# Side-chain replacements in a nanobody against a Megasphaera WH2 domain-containing protein

Target, the WH2 domain-containing protein from Megasphaera: MSYRTVLALNFDAERLRLLKHVSLISKAAVRAVTEEEKDETVGKLLGLSEDEIKEIAALAQESEEGVAIPEDAKPVTKEAIVLCGFDRSAAGELLEAIKRGKLKHVPLKAMLTPNNISWTLRTVLYELNEEHEQFKKMGSK

Starting nanobody, numbered sequentially along the chain: QVQLQESGGGLVQAGGSLRLSCAASGNVLRFGVDGWYRQAPGKEREFVAAIGQLGNTLYADSVKGRFTISRDNAKNTVYLQMNSLKPEDTAVYYCASGNNRYWGQGTQVTVSS

Predicted complex (target, then binder):
């Protein structure tokens, strides 16, 4: 992956505009994910073939299938971004720019990894929300 | 099928240090929160420390400033550095991964006076 993409989930039009503006600092394209596209894999949304996805996923030391989403799980409506093609430094710069700018906060954030490139966006959302809620519970005590 | 293996427990004198390790079998970094919990005899299991996917951390008040959680993605391992240990830190320490979906079998830490 030679370019940076920010997959944007659950953004309204104004918030998406702000995200596109701030992502210019990282020379990143912003790709808004539709509700239907949440059932596609991260890799497919990035335009990768199934073989390319498998090659990247094999870079994980050994991967398991993603977590099954409970059938009664509530839809995740929180804003989320998935940073694709970012290293830690570039991700940190973008996250700081978000904090300092008009967006202020995006509650759910992930980096693309070999472990999650074959997950659907819906699974990514579910896992990020579970992490968010775990920290919220721990912090409120 | 993720399996977690703790190591590094043992007997240590008060004021000493110990480093616990939690290696995931299957060599897959899990999305979500990894953490450490502990359970002393006759007490409920309690939260010790957690680390999220982006490296954000949270500590129980009783260990804050003394314990440090960290993760080595290359080794697929989570660590708990325990400094300035006290007898009340004596417990079986459990690692958890995947937002507490997976748990290790525990490792005993005993801090003598």
């Amino acid at each position: 992956m030679s370019y940076r993409t920010v997959l944007a989930l659950n953004f309204d039009a104004e918030r998406l505009r702000l995200l596109k503006h701030v992502s210019l600092i990282s020379k990143a394209a912003v790709r808004a994910v539709t509700e239907e596209e949440k059932d596609e894999t991260v890799g497919k949304l990035l335009g990768l073939s199934e073989d390319e996805i498998k090659e990247i996923a094999a870079l994980a030391q050994e991967s398991e299938e993603g977590v099954a989403i409970p059938e009664d799980a509530k839809p995740v409506t929180k804003e989320a971004i998935v940073l694709c093609g970012f290293d830690r430094s570039a991700a940190g710069e973008l996250l700081e720019a978000i904090k300092r700018g008009k967006l202020k906060h995006v509650p759910l954030k992930a980096m693309l990894t070999p472990n999650n490139i074959s997950w659907t966006l819906r699974t990514v959302l579910y896992e990020l929300n579970e992490e968010h809620e775990q920290f919220k519970k721990m912090g409120s005590k | 099928q993720v399996q977690l293996q703790e190591s590094g427990g043992g007997l240590v004198q008060a004021g000493g240090s110990l480093r616990l390790s939690c290696a995931a079998s299957g060599n897959v970094l899990r999305f979500g929160v990894d953490g450490w919990y502990r359970q002393a005899p006759g007490k409920e299991r309690e939260f010790v420390a957690a680390i999220g996917q982006l490296g954000n951390t949270l500590y129980a008040d009783s260990v804050k400033g003394r314990f440090t959680i960290s993760r080595d993605n290359a080794k697929n391992t989570v660590y708990l550095q325990m400094n300035s240990l006290k007898p009340e830190d004596t417990a079986v320490y459990y690692c958890a991964s995947g937002n507490n979906r997976y748990w290790g079998q525990g490792t005993q830490v005993t801090v003598s006076s």

All structures and effects described here were computed, and none was confirmed by experiment.

## Step 1: L29Q/F31N

In the binder's CDR1, Leu29 only grazed target Asn115, while Phe31 lay against target Ala110, Trp119, Glu127 and Leu128. The calculation disfavored the double replacement, and no reliable complex emerged. Losing an aromatic ring from a partly hydrophobic patch was a plausible cause, although the two changes were not separated.

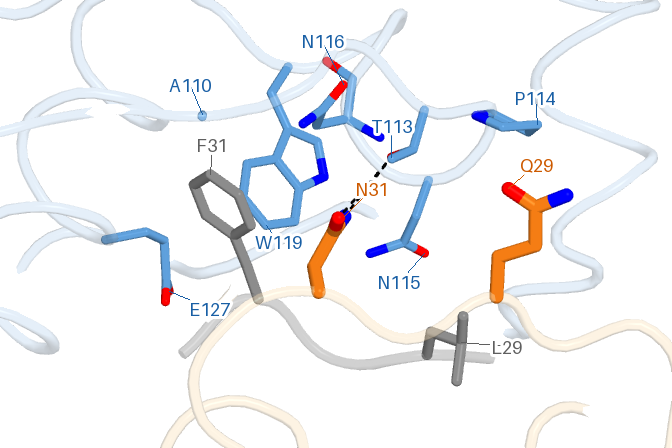
L29Q/F31N near target Ala110, Asn115, Trp119 and Glu127, with old side chains in gray, new ones in orange and target residues in blue. Each close-up shows one of several predicted models, with close polar atoms joined by dashes; a bond that most other predictions lack is treated as absent in the text.

## Step 2: L54G

Leu54, in CDR2, rested on Lys109 in a target strand. Glycine there was predicted to weaken binding greatly, and the nanobody's placement became uncertain. The change probably both removed useful nonpolar surface and loosened the loop.

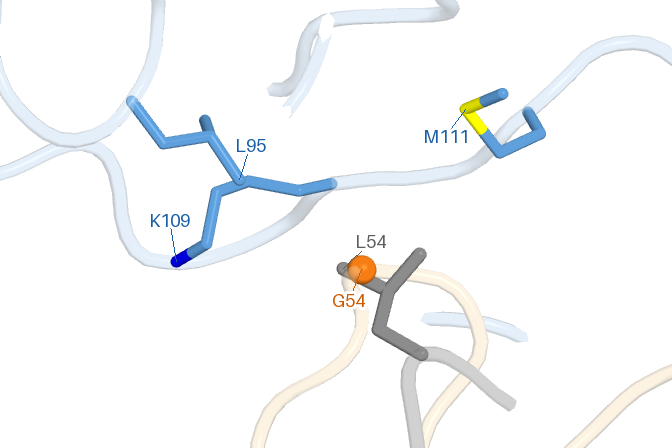
L54G beside target Leu95, Lys109 and Met111.

## Step 3: Q53M

Gln53, also in CDR2, hydrogen-bonded through its backbone to target Glu131. The predicted effect of methionine was strongly negative, with no dependable binding geometry. A backbone bond could in principle survive this replacement, so that contact alone did not explain the result.

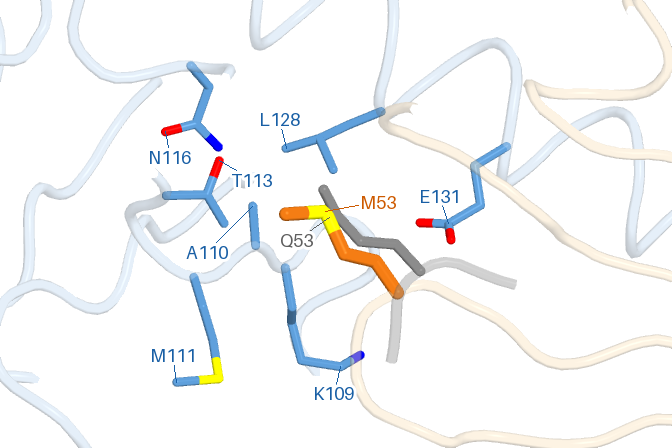
Q53M among target Lys109, Ala110, Met111 and Glu131.

## Step 4: A50Y

The methyl group of CDR2 Ala50 met Phe135 and Met138 on a target helix. The tyrosine variant was a poorer predicted binder and could not be placed with confidence. There was probably too little room for a ring against that helix.

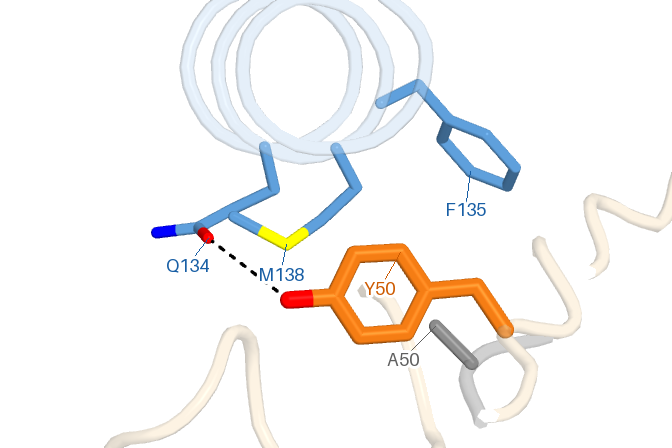
A50Y facing target Gln134, Phe135 and Met138.

## Step 5: R30Y/L54Y

CDR1 Arg30 had no persistent partner on the target, whereas Leu54 touched target Lys109. Two tyrosines were predicted to be highly damaging, and the arrangement of the complex was left unresolved. A bulkier, more polar residue may have fitted position 54 badly, but a contribution from position 30 could not be excluded.

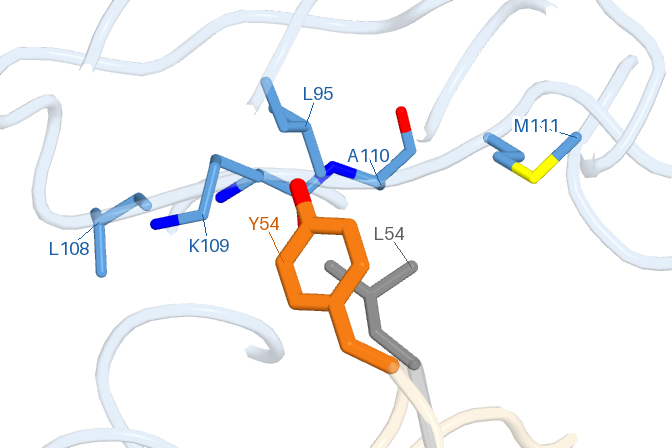
L54Y overlaid on the earlier design's pose, near target Leu95, Lys109 and Met111.

## Step 6: R30N/D34N

Neither Arg30 nor Asp34 in CDR1 made lasting contact with the target. Replacing both with asparagine was favored by the calculation, and this became the best design so far.

The asparagines also stayed clear of the target, but binder Gln53 gained a further hydrogen bond to target Glu131. The benefit was presumably indirect, perhaps through loop conformation, and could not be assigned to either replacement.

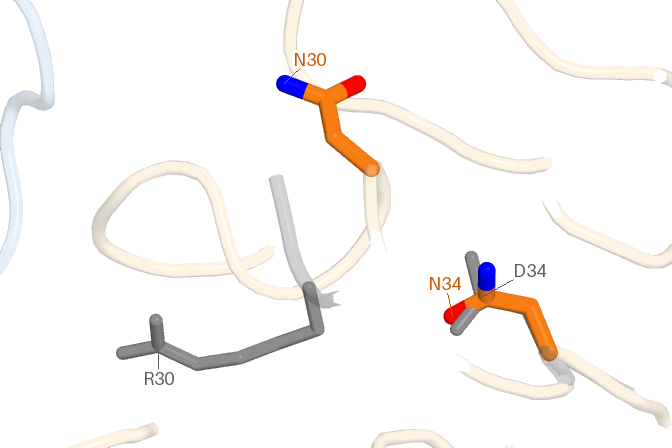
R30N/D34N with the old binder overlaid on the new pose and no target residue close enough to draw.

## Step 7: V28I/N56R

CDR1 Val28 made a backbone hydrogen bond to target Glu62, and CDR2 Asn56 by now only brushed target Glu131 and Phe135. The predicted effect of the pair was negative.

Arg56 settled against Phe135, but Ile28 lacked the hydrogen bond and only skimmed target Glu62 and Asn115. Binder Asn99 also lost contact with target Glu130. These losses may have outweighed the one firmer contact.

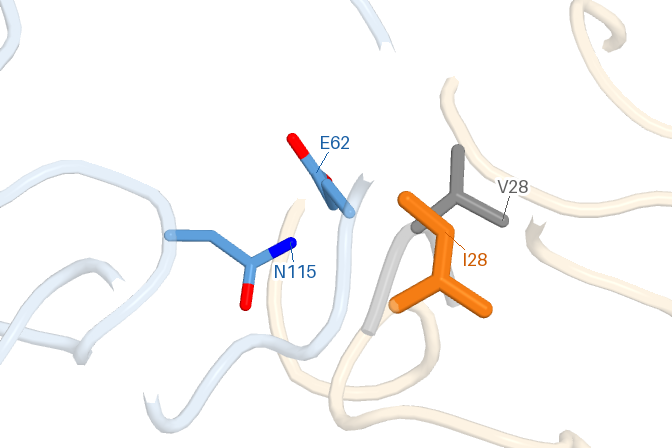
V28I near target Glu62 and Asn115.

## Step 8: G26Y/G98H

CDR1 Gly26 made glancing contact with target Gln61 and Glu62, and CDR3 Gly98 had no consistent partner. Together the replacements were predicted to strengthen binding greatly, and both were carried forward.

Tyr26 lay along Ser63 and Glu64 in a target loop, while His98 hydrogen-bonded to target Glu127, which binder Asn99 released. Binder Asn30 and Phe31 picked up target Asn115, and binder Val33 reached target Gln134. Binder Gln53 gave up contact with target Ala110 and its extra bond to Glu131. Both glycines had apparently left room for side chains able to donate hydrogen bonds to an acidic surface, though their separate contributions were unknown.

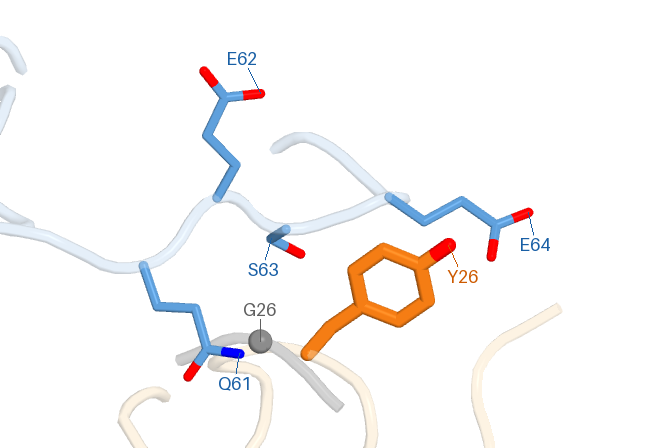
G26Y beside target Gln61, Glu62, Ser63 and Glu64, with the old binder overlaid on the new pose.

## Step 9: V33L

CDR1 Val33 sat against Glu131, Gln134, Phe135 and Met138 of the target helix. Leucine was strongly disfavored by the calculation.

It touched the same four residues, but binder Ala50 lost target Met138, and binder Gln53 no longer nestled against target Glu131. The longer side chain probably propped the helix away from CDR2.

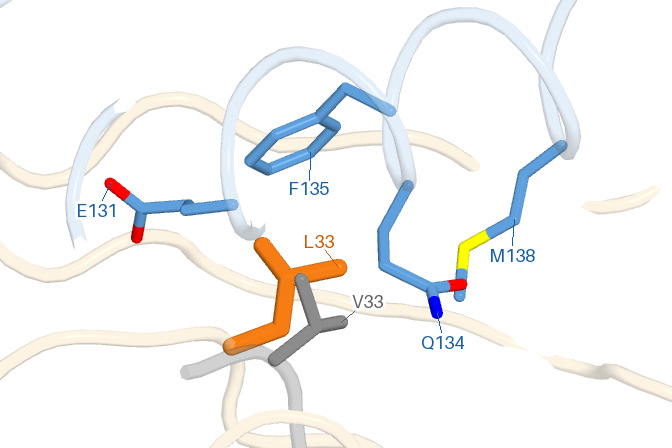
V33L against target Glu131, Gln134, Phe135 and Met138.

## Step 10: N99T

CDR3 Asn99 now leaned on target Gln134. Threonine made a much poorer predicted binder, for which no trustworthy pose was found. Its branched side chain may have failed to reproduce the amide's fit or the shape of the loop.

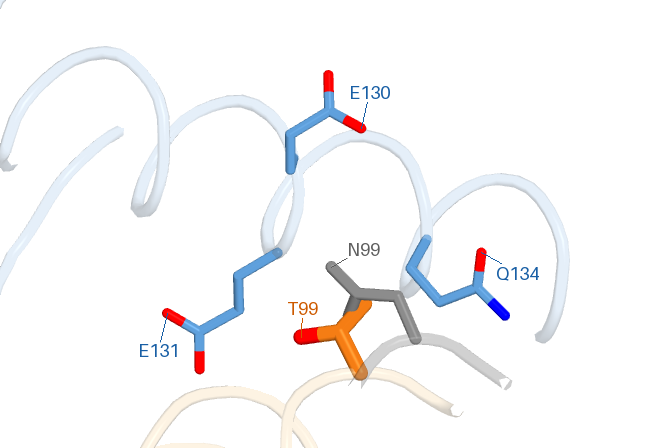
N99T near target Glu130, Glu131 and Gln134.

## Step 11: R101K

Arg101, in CDR3, formed a salt bridge with target Glu127. Lysine was predicted to be advantageous, and it joined the best design so far.

Lys101 paired with target Glu65 instead. Binder Val2 reached target Glu64, and binder Asn27 took over from Asn30 in hydrogen-bonding to target Asn115. With binder His98 already engaging Glu127, the positive charge may have been more useful at the target's acidic loop.

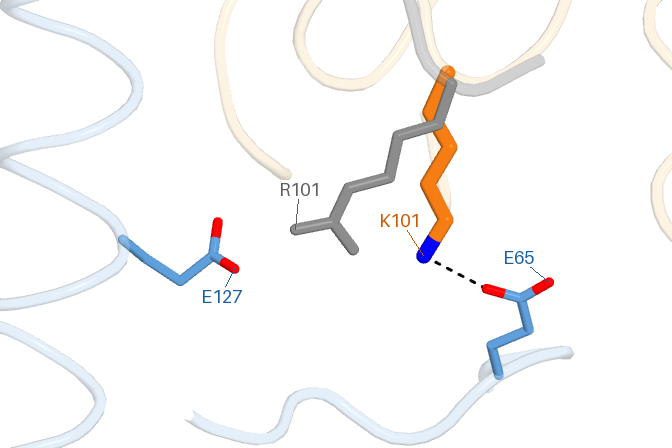
R101K with target Glu65 and Glu127.

## Step 12: I51F/L54F

In CDR2, Ile51 had marginal contact with target Phe135, while Leu54 now covered target Lys109, Ala110 and Met111. The double replacement was predicted to weaken binding substantially.

Phe51 remained peripheral, Phe54 traded Lys109 for target Leu95, and binder Tyr37 reached target Met138. These contacts did not readily account for so large a penalty. As in step 5, a ring at position 54 may have fitted poorly, but again it was not tested alone.

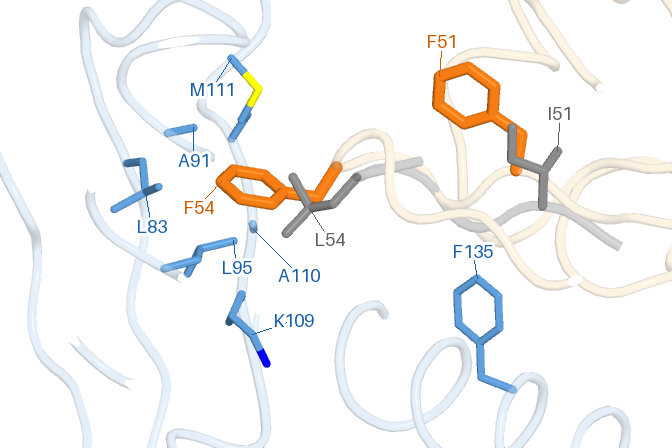
I51F/L54F near target Leu95, Lys109, Ala110, Met111 and Phe135.

## Step 13: N99D

Binder Asn99 still rested on target Gln134. The predicted effect of aspartate was strongly negative, and the docking became unreliable. Since the two side chains are nearly identical in shape, repulsion from target Glu130 and Glu131 was a likely cause. Given the threonine result, the position seemed sensitive to both shape and charge.

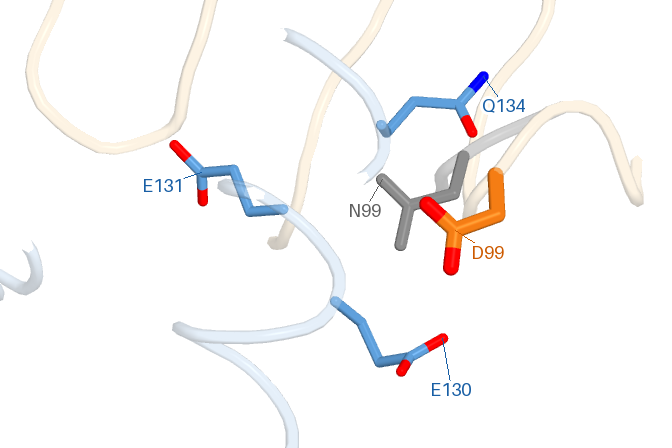
N99D overlaid on the earlier design's pose, near target Glu130, Glu131 and Gln134.

## Step 14: V33Y

Binder Val33 again faced target Glu131, Gln134, Phe135 and Met138. The calculation heavily disfavored tyrosine.

Tyr33 kept all four partners and added a hydrogen bond to Gln134, while binder Leu54, Leu58 and Tyr102 reached target Leu95, Gly139 and Glu64, respectively. However, binder Val2 and Tyr26 lost Glu64, and binder Asn27 lost target Gln61. The ring probably shifted the nanobody enough to loosen its hold on the acidic loop.

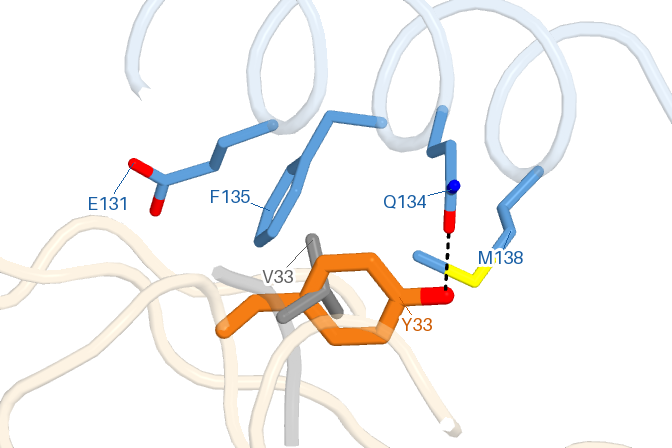
V33Y against target Glu131, Gln134, Phe135 and Met138.

## Step 15: I51H/K101Y

Binder Ile51 scarcely met target Phe135, and binder Lys101 held its salt bridge to target Glu65. This variant was a far poorer predicted binder.

His51 stayed marginal, and Tyr101 found no stable partner. The contacts of binder Val2 with target Glu64 and binder Asn27 with target Asn115, both gained in step 11, disappeared. Loss of the positive charge was a reasonable explanation, although His51 may also have disturbed CDR2.

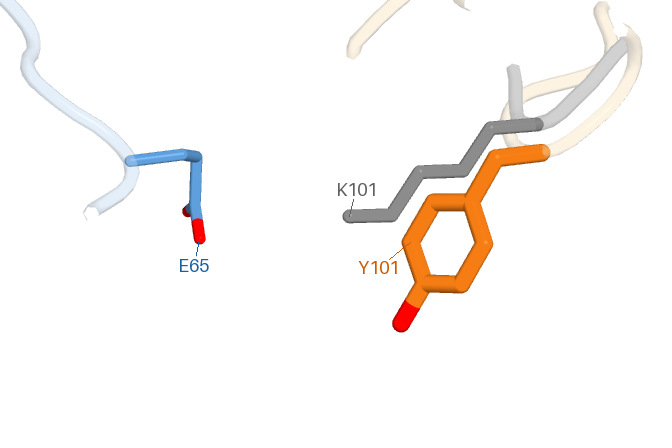
K101Y near target Glu65.

## Step 16: V33R

Binder Val33 retained its four partners on the target helix, including acidic Glu131. Arginine was predicted to be severely damaging, and no convincing complex was obtained. Any attraction to Glu131 was apparently insufficient to offset its bulk. All three larger residues tried here pointed to a tight limit on size.

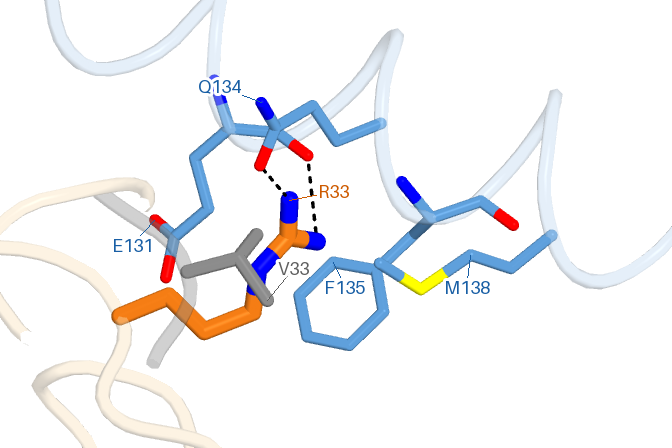
V33R by target Glu131, Gln134, Phe135 and Met138.

## What the predictions favor for this target

The best design overall came from step 11 and carried G26Y/R30N/D34N/G98H/R101K. It was a much better predicted binder than the starting nanobody, with a confidently modelled interface.

Final sequence: QVQLQESGGGLVQAGGSLRLSCAASYNVLNFGVNGWYRQAPGKEREFVAAIGQLGNTLYADSVKGRFTISRDNAKNTVYLQMNSLKPEDTAVYYCASHNNKYWGQGTQVTVSS

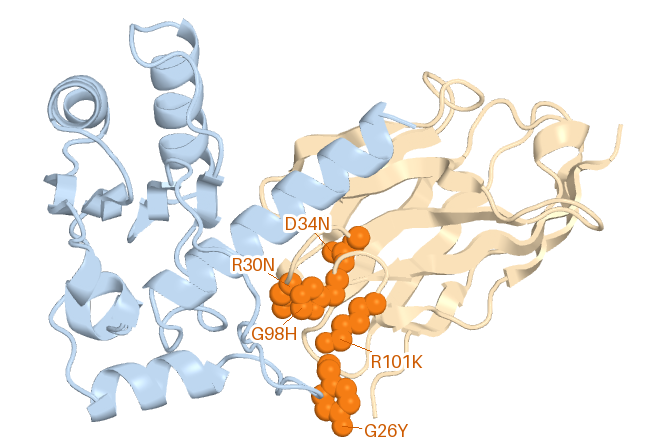
The final complex, with the target in pale blue, the binder in pale orange and side chains that differ from the start as orange spheres.

The predictions favored close nonpolar packing against the target helix around Phe135 and Met138, with small side chains at binder Val33 and Ala50 flanked by Phe47 and Leu58. Binder Leu54 covered the target strand from Lys109 to Met111, Phe31 supplied a ring against target Trp119, and Gln53 held target Glu131 through its backbone.

The target's acidic patches were best matched by hydrogen-bond donors and positive charge. Binder Tyr26 bonded to Glu64, His98 to Glu127 and Tyr102 to Glu65, where Lys101 added a salt bridge. Neutral amides completed the fit, with binder Asn27 and Asn76 at target Gln61 and Asn99 at target Gln134.

The calculations argued against enlarging binder positions 33 or 50, stripping the side chain from 54, or placing methionine at 53 or threonine or aspartate at 99. Less certainly, because the replacements came in pairs, they also argued against rings at 54 and against losing the ring at 31 or the charge at 101.